# Designing a minibinder for a SpoVT-AbrB domain-containing protein

The target is a SpoVT-AbrB domain-containing protein from Acidobacteriota, or possibly one domain of it.

Target sequence: MPFEKYVPVKPRKPAEATVRKTGTISIPRHFLADHDLANAAFVTLHFDKDRKLVGLKPTSDPREEGAAKLAHRQRSSSVVARSFFDYFRVPLAATRHCPLSFDAAEGMLVIALGDIRRRPGRRRSRA

The site spans strands, loops and part of a helix. It is rich in basic residues, including Arg20, Lys21, Arg73, Arg75 and Arg82, interspersed with Thr22, Thr24, Val80 and Thr95.

The binder has 65 residues and meets the site with its second and third helices.

Starting sequence: HNYLRRKRRRKMRKVYKKFFLILFNAGFSSDESLDLTYDVFKAEMEESDALYMLDVEEAAEKAAQ

This is the structural model for those sequences.
């Protein structure tokens, strides 16, 4: 019998947004860069109640109603969303790492709150 | 009045940073350290302080590399 070569499917690491207990949303800088959003300065915040999705839609207009600053940091970019989560009554009991995607048809970053992966024992690696 | 508010904010941010670093240096993750700091200081912590704490977290993680 001939040998069959095993070619493992490399596990794809899902991109994640961090929805923090403080109500701040953080997006990895590499994800923004991959979707040509590295220089986006503002987003509007959107909620799909039925699918439990948060949408972040880039805007270049700081006067757009609902525009929130996307603060660019070294490894992540962050938006303050505590009032948004309060308005939609989204619980913030602990920091959560949520699946992150880009919806090209809607032109927005999409964060899935209903598909939540809690990272048990997320301690620093010891050097 | 604005001077006193800014001085209090700077003082409180130093308190938050100190508390975060105690937890982080004790081996808690950055997420756990931020969450626990927020739990202790929820009544005093404003949204702008939450952004400051993200800067503290990033600096602490860099120093730990």
């Amino acid at each position: 019998m001939p040998f069959e070569k095993y070619v493992p499917v490399k596990p794809r690491k899902p991109a994640e947004a961090t929805v923090r207990k403080t109500g701040t949303i953080s997006i990895p800088r590499h994800f923004l860069a991959d979707h040509d959003l590295a220089n986006a300065a503002f987003v509007t915040l959107h909620f799909d109640k039925d699918r439990k999705l948060v949408g972040l839609k880039p805007t270049s207009d700081p006067r757009e109603e609902g525009a929130a600053k996307l603060a660019h940091r070294q490894r992540s970019s962050s938006v303050v969303a505590r009032s948004f989560f309060d308005y939609f009554r989204v619980p913030l009991a602990a920091t959560r790492h949520c699946p992150l995607s880009f919806d090209a048809a809607e032109g927005m970053l999409v964060i899935a709150l209903g598909d939540i992966r809690r990272r048990p024992g997320r301690r620093r690696s010891r050097a | 009045h604005n001077y006193l508010r800014r001085k209090r904010r700077r003082k409180m941010r130093k308190v938050y940073k100190k508390f975060f670093l105690i937890l982080f240096n004790a081996g808690f993750s950055s997420d756990e350290s931020l969450d626990l700091t927020y739990d202790v200081f929820k009544a005093e912590m404003e949204e702008s302080d939450a952004l400051y704490m993200l800067d503290v977290e990033e600096a602490a993680e860099k120093a730990a590399q």

Each round makes substitutions in the running best, initially this starting binder. All structures and outcomes below are computed predictions, with no experiment behind them.

## The two contact helices

Round 1. Binder Asn25, in helix 1, has no lasting target contact, while Leu34, in helix 2, grazes target Arg20. What does N25H/L34F do?

Prediction: The pair is predicted to weaken binding greatly, and the binder cannot be placed reliably. A phenyl ring may crowd the interface, though neither substitution is tested alone.

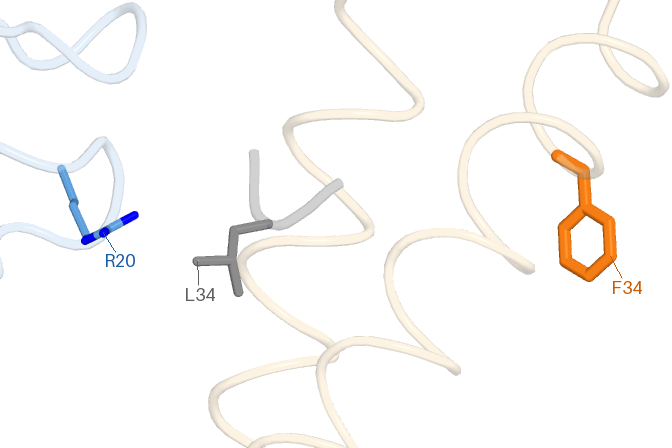
L34F overlaid on the earlier pose near target Arg20, with the old side chain gray, the new one orange and target residues blue. Dashes in these pictures mark polar contacts in a single prediction; some don't hold up in repeat predictions, and the text doesn't count them.

Round 2. In binder helix 3, Leu51 rests on target Val80, and Leu54 lies against target Arg20, Thr24 and Arg73, with a backbone hydrogen bond to the last. How does L51V/L54P fare?

Prediction: Much weaker binding is predicted, with no dependable structure. Proline lacks a backbone amide hydrogen and probably disrupts the helix.

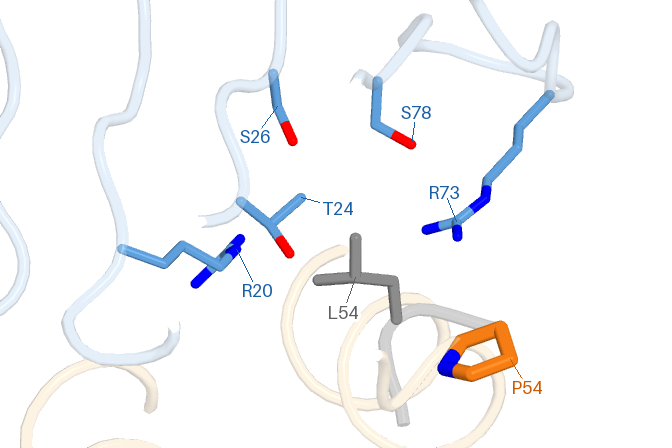
L54P with target Arg20, Thr24, Ser26, Arg73 and Ser78.

Round 3. Binder Asp39 (helix 2) and Glu57 (helix 3) form salt bridges with target Lys21 and Arg20, respectively. What follows from D39N/E57D?

Prediction: Binding is predicted to weaken sharply. Asn39 hydrogen-bonds to Lys21, and Asp57 retains the bridge to Arg20. Losing the charge pair with Lys21 is a plausible cause, although the shorter acid at 57 could contribute.

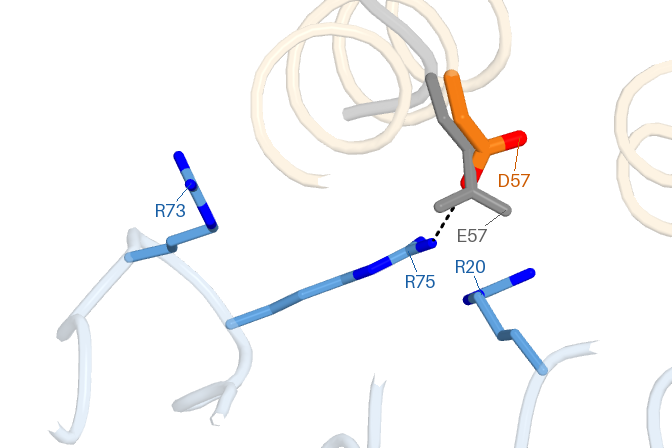
E57D with target Arg20, Arg73 and Arg75.

Round 4. In helix 2, binder Asp31 pairs with target Arg20, touches Thr95 and hydrogen-bonds to His97. Binder Asp35 lies against target Lys21 and Thr95, hydrogen-bonding to the threonine's backbone and side chain. What about D31L/D35E?

Prediction: A large loss of binding is expected, and the binder's position becomes uncertain. Leucine cannot reproduce the polar bonds, and glutamate may be too long for those to Thr95.

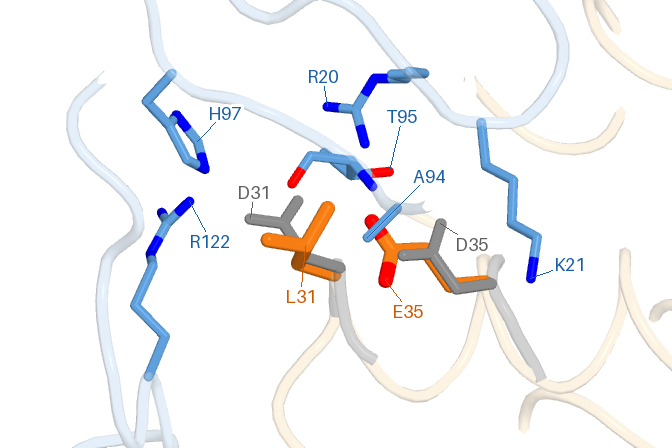
D31L/D35E overlaid on the earlier pose, with target Arg20, Lys21, Thr95 and His97.

## Helix 3 and the surface around target Val80

Round 5. Binder Leu51 contacts target Val80. Binder Glu58, also in helix 3, forms a salt bridge with target Arg73, touches Gln74 and hydrogen-bonds to the backbones of Gln74 and Arg75. What does L51K/E58R do?

Prediction: It is predicted to weaken binding severely, leaving no trustworthy arrangement. The basic site probably repels the added positive charges.

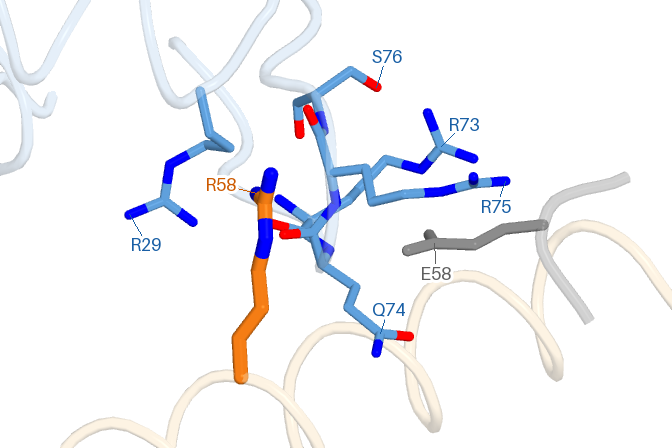
E58R overlaid on the earlier pose, with target Arg73, Gln74, Arg75 and Ser76.

Round 6. Binder Glu47, in helix 3, sits against target Val80, and binder Glu57 pairs with target Arg20. How does E47V/E57I compare?

Prediction: Modelled binding falls steeply, and the contacts cannot be read reliably. Both new residues are beta-branched, which may destabilize the helix, and two acids are lost beside a positive surface.

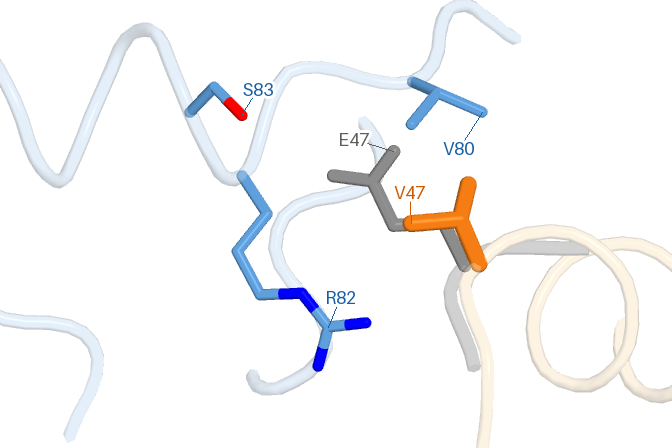
E47V overlaid on the earlier pose, with target Val80, Arg82 and Ser83.

Round 7. Binder Ser29 lies in a loop without a steady partner, while Glu47 touches target Val80. What happens with S29A/E47K?

Prediction: These substitutions are predicted to weaken binding greatly. No clear binding mode emerges, perhaps because Lys47 brings positive charge near target Arg82.

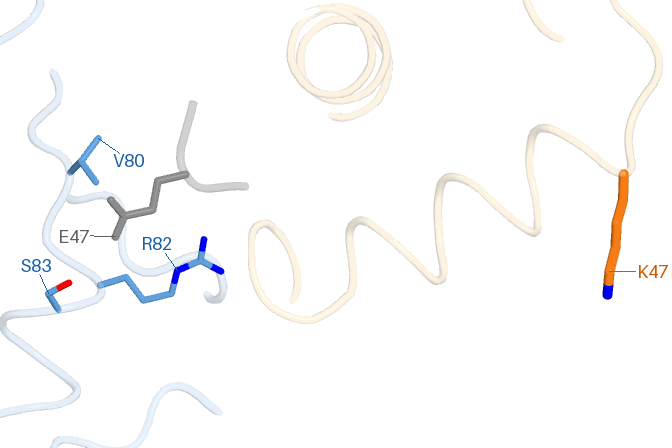
E47K overlaid on the earlier pose, with target Val80, Arg82 and Ser83.

## Around target Arg20, Lys21 and Thr22

Round 8. Binder loop residue Phe28 makes no persistent contact, whereas Asp35 touches target Lys21 and hydrogen-bonds to target Thr95. What does F28L/D35L do?

Prediction: Binding is predicted to weaken. Leu28 finds no partner, Leu35 meets target Thr22, and the binder shifts. Its Glu32 and Asp39 gain salt bridges to target Lys21 and Arg82, respectively, but its Asp31 leaves target Thr95 and His97. The gains apparently fail to replace the network around Thr95.

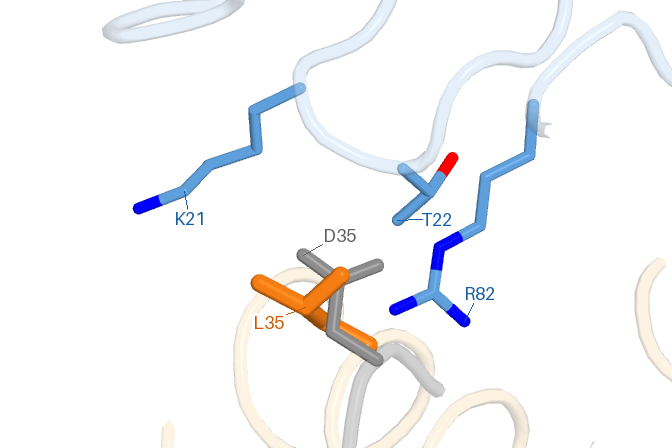
D35L with target Lys21, Thr22 and Arg82, the old binder overlaid on the new pose.

Round 9. Binder Asp31 engages target Arg20, Thr95 and His97, and binder Leu54 contacts target Arg20, Thr24 and Arg73. How does D31Q/L54Q fare?

Prediction: Far weaker binding is expected, with no reliable placement. Neutralizing position 31 removes its capacity for a salt bridge, a possible cause, but this round cannot separate the two substitutions.

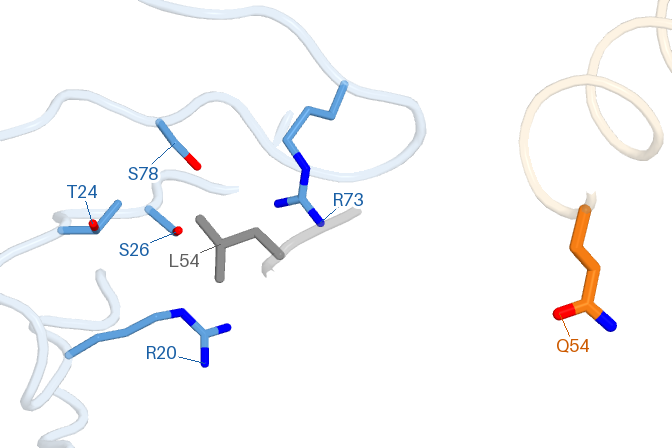
L54Q overlaid on the earlier pose, with target Arg20, Thr24, Ser26 and Arg73.

Round 10. Binder Tyr38, in helix 2, rests on target Lys21 and Thr22 and hydrogen-bonds to Arg82. Binder Glu57 pairs with target Arg20. What follows from Y38R/E57D?

Prediction: The pair is predicted to weaken binding drastically, and the complex is poorly defined. Arginine probably forfeits the ring's packing while adding charge among basic neighbors.

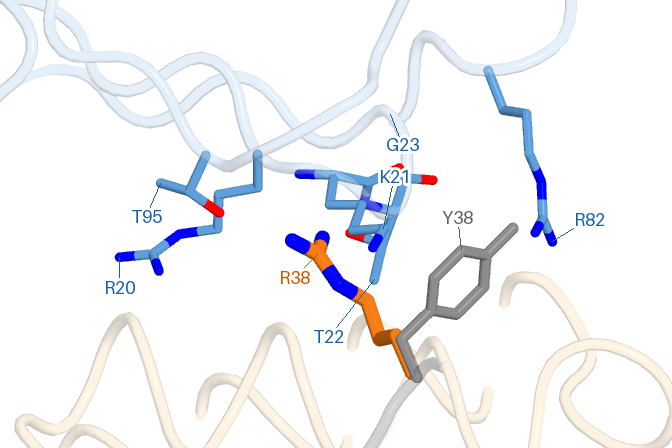
Y38R overlaid on the earlier pose, with target Lys21, Thr22 and Arg82.

## The loops bearing target Arg73 and Arg123

Round 11. Binder Phe28 has no regular partner, while Glu58 engages target Arg73, Gln74 and Arg75. What does F28M/E58R do?

Prediction: Computed binding drops heavily, without a credible docked structure. A second loss involving E58R suggests that this target loop disfavors a positive partner.

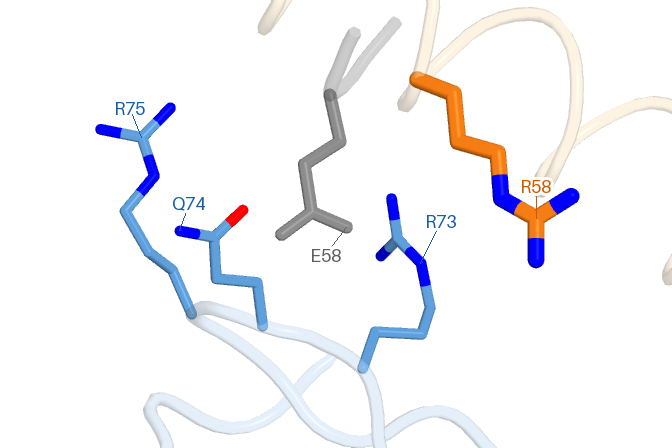
E58R overlaid on the earlier pose, with target Arg73, Gln74 and Arg75.

Round 12. Binder Gly27, in a loop, makes no stable contact, and Leu34 brushes target Arg20. What about G27D/L34W?

Prediction: Binding is predicted to weaken greatly, and the binder's location is unresolved. Tryptophan may be too bulky here, like phenylalanine, or the loop may need glycine's flexibility.

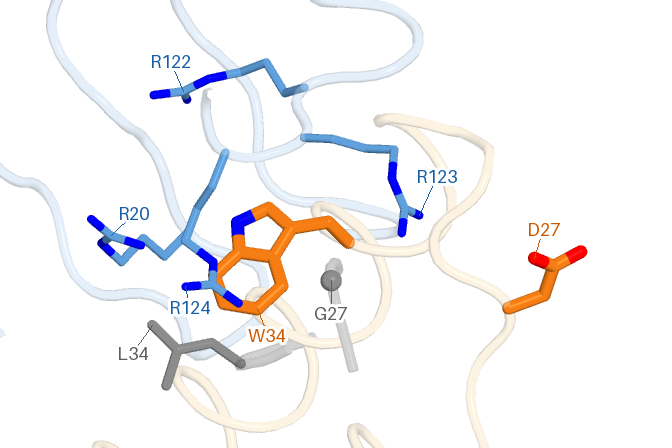
G27D/L34W overlaid on the earlier pose, with target Arg20, Arg122, Arg123 and Arg124.

Round 13. Binder Leu51 rests on target Val80, and binder Glu57 forms a salt bridge with target Arg20. How does L51N/E57L compare?

Prediction: The pair is predicted to strengthen binding and becomes the running best. Asn51 hydrogen-bonds to target Arg73 through backbone and side chain, while Leu57 only grazes Arg20. Binder Glu58 gains a hydrogen bond to target Ser76, and binder Ala50 leaves target Thr22. The new polar bonds may outweigh the lost salt bridge, though neither substitution can be credited alone.

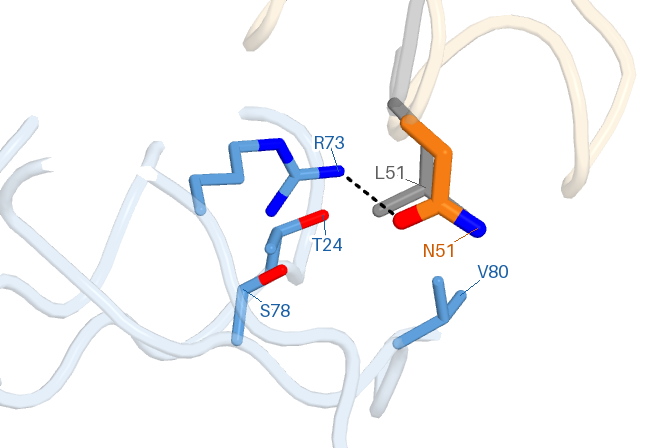
L51N with target Thr24, Arg73, Ser78 and Val80.

Round 14. Binder Ser29 now brushes target Arg124, and binder Glu58 lies against target Arg73 while hydrogen-bonding to Ser76. What does S29D/E58S do?

Prediction: Much weaker binding is predicted. Asp29 has no steady partner, and Ser58 hydrogen-bonds to the backbone of target His72. The binder moves, its Asp31 switching salt bridges from target Arg20 to Arg73 and losing His97. Serine may lack the reach and charge to hold the earlier alignment.

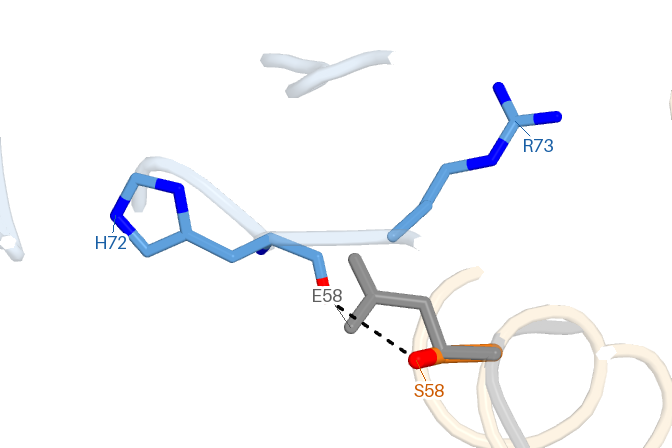
E58S with target His72 and Arg73, the old binder overlaid on the new pose.

## The target stretch from Arg20 to Ser26

Round 15. Binder Asp35 engages target Lys21 and Thr95, and binder Leu54 sits against target Arg20, Thr24 and Arg73. What happens with D35F/L54E?

Prediction: This is predicted to weaken binding severely, with no reliable model of the complex. Phenylalanine cannot make aspartate's hydrogen bonds, which may account for the loss, so the effect of Glu54 remains unclear.

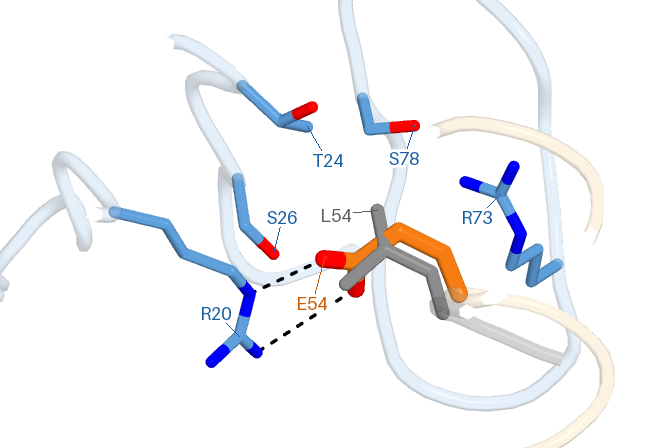
L54E with target Arg20, Thr24, Ser26, Arg73 and Ser78.

Round 16. Binder Ala50, in helix 3, scarcely reaches target Thr24, while binder Leu54 contacts target Arg20, Thr24 and Arg73. How does A50L/L54Q fare?

Prediction: Binding is predicted to strengthen, and both substitutions join L51N/E57L in the running best. Leu50 nestles against target Thr22, Val80 and Arg82. Gln54 hydrogen-bonds to target Arg20 and Ser26 and still touches Arg73. Binder Leu57 settles onto Arg20 and binder Lys62 bonds to target Gln74, while binder Asn51 loses its side-chain bond to Arg73. Fuller packing and new hydrogen bonds may both help. Since Gln54 is accommodated here, D31Q looks the likelier cause in round 9, although the backgrounds differ.

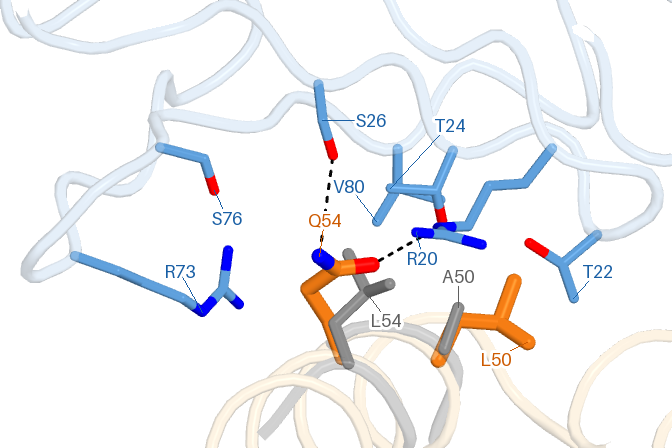
A50L/L54Q with target Arg20, Thr22, Thr24, Ser26, Arg73 and Val80.

Round 17. Binder Phe28 now skims target Arg123 and Arg124, and binder Tyr38 still engages target Lys21, Thr22 and Arg82. What follows from F28W/Y38H?

Prediction: A steep fall in binding is expected. Trp28 has no lasting contact, and His38 keeps only Thr22. Binder Met45 also loses its backbone bond to Arg82. Histidine is probably too short to span tyrosine's partners.

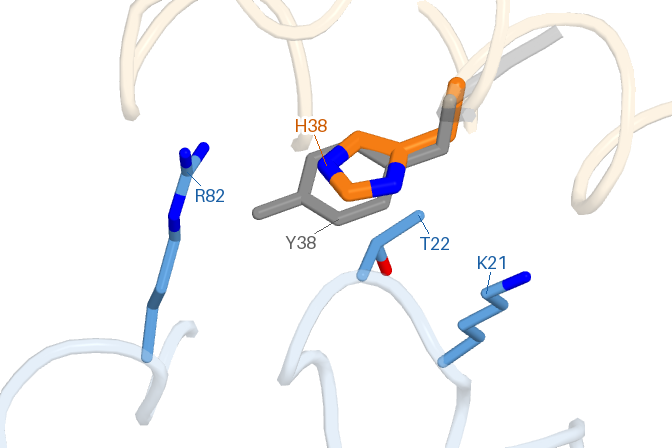
Y38H with target Lys21, Thr22 and Arg82.

Round 18. Binder Lys11, in helix 1, has no steady target contact, while Leu57 rests on target Arg20. What does K11E/L57F do?

Prediction: The pair is predicted to weaken binding greatly. Glu11 finds no partner, and Phe57 only brushes Arg20. Binder Asp35 gains a salt bridge to Arg20 but loses its bond to the backbone of target Thr95. The ring may fit poorly and disturb helix 2's contacts, though an indirect effect of K11E is possible.

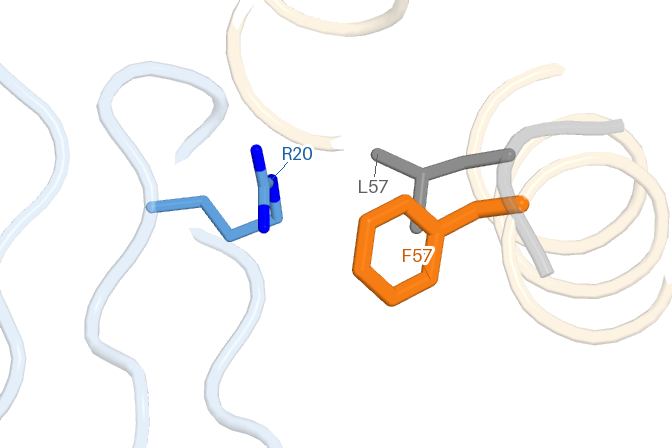
L57F with target Arg20.

## The whole interface

The overall best is the round 16 design, A50L/L51N/L54Q/E57L. It is predicted to bind far more strongly than the start, and its interface is modelled with confidence.

Final sequence: HNYLRRKRRRKMRKVYKKFFLILFNAGFSSDESLDLTYDVFKAEMEESDLNYMQDVLEAAEKAAQ

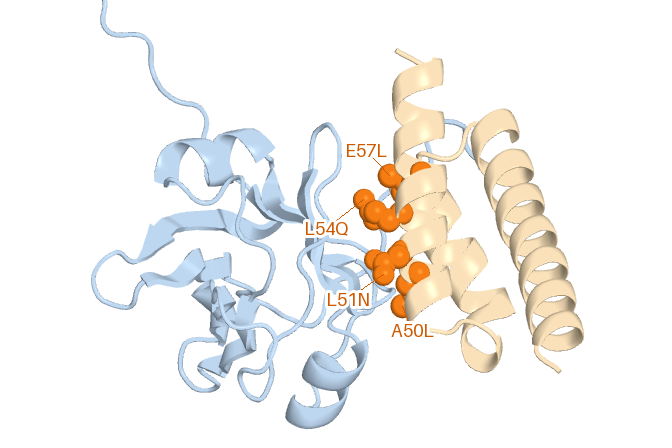
The final complex, with the target pale blue, the binder pale orange and side chains that differ from the start as orange spheres.

On binder helix 2, the predictions favor aspartates at 31, 35 and 39. Asp31 serves target Arg20 and His97, Asp35 hydrogen-bonds to target Thr95, and Asp39 pairs with target Lys21. Binder Tyr38 spans target Lys21, Thr22 and Arg82, with a moderately sized leucine nearby at binder position 34.

On helix 3, they favor leucines at 50 and 57 for packing, and neutral amides at 51 and 54 near target Arg73, Arg20 and Ser26. The best design also keeps its acids at 47, 55 and 58, although Asp55 is never varied. Even this basic site does not appear to need an acid at every position.

Because substitutions come in pairs, these individual preferences are inferences. The predictions disfavor positive charge at binder positions 38, 47, 51 and 58, aromatic bulk at 34 or 57, proline or beta-branched residues on the contact face of helix 3, and replacement of the helix 2 aspartates that face the target.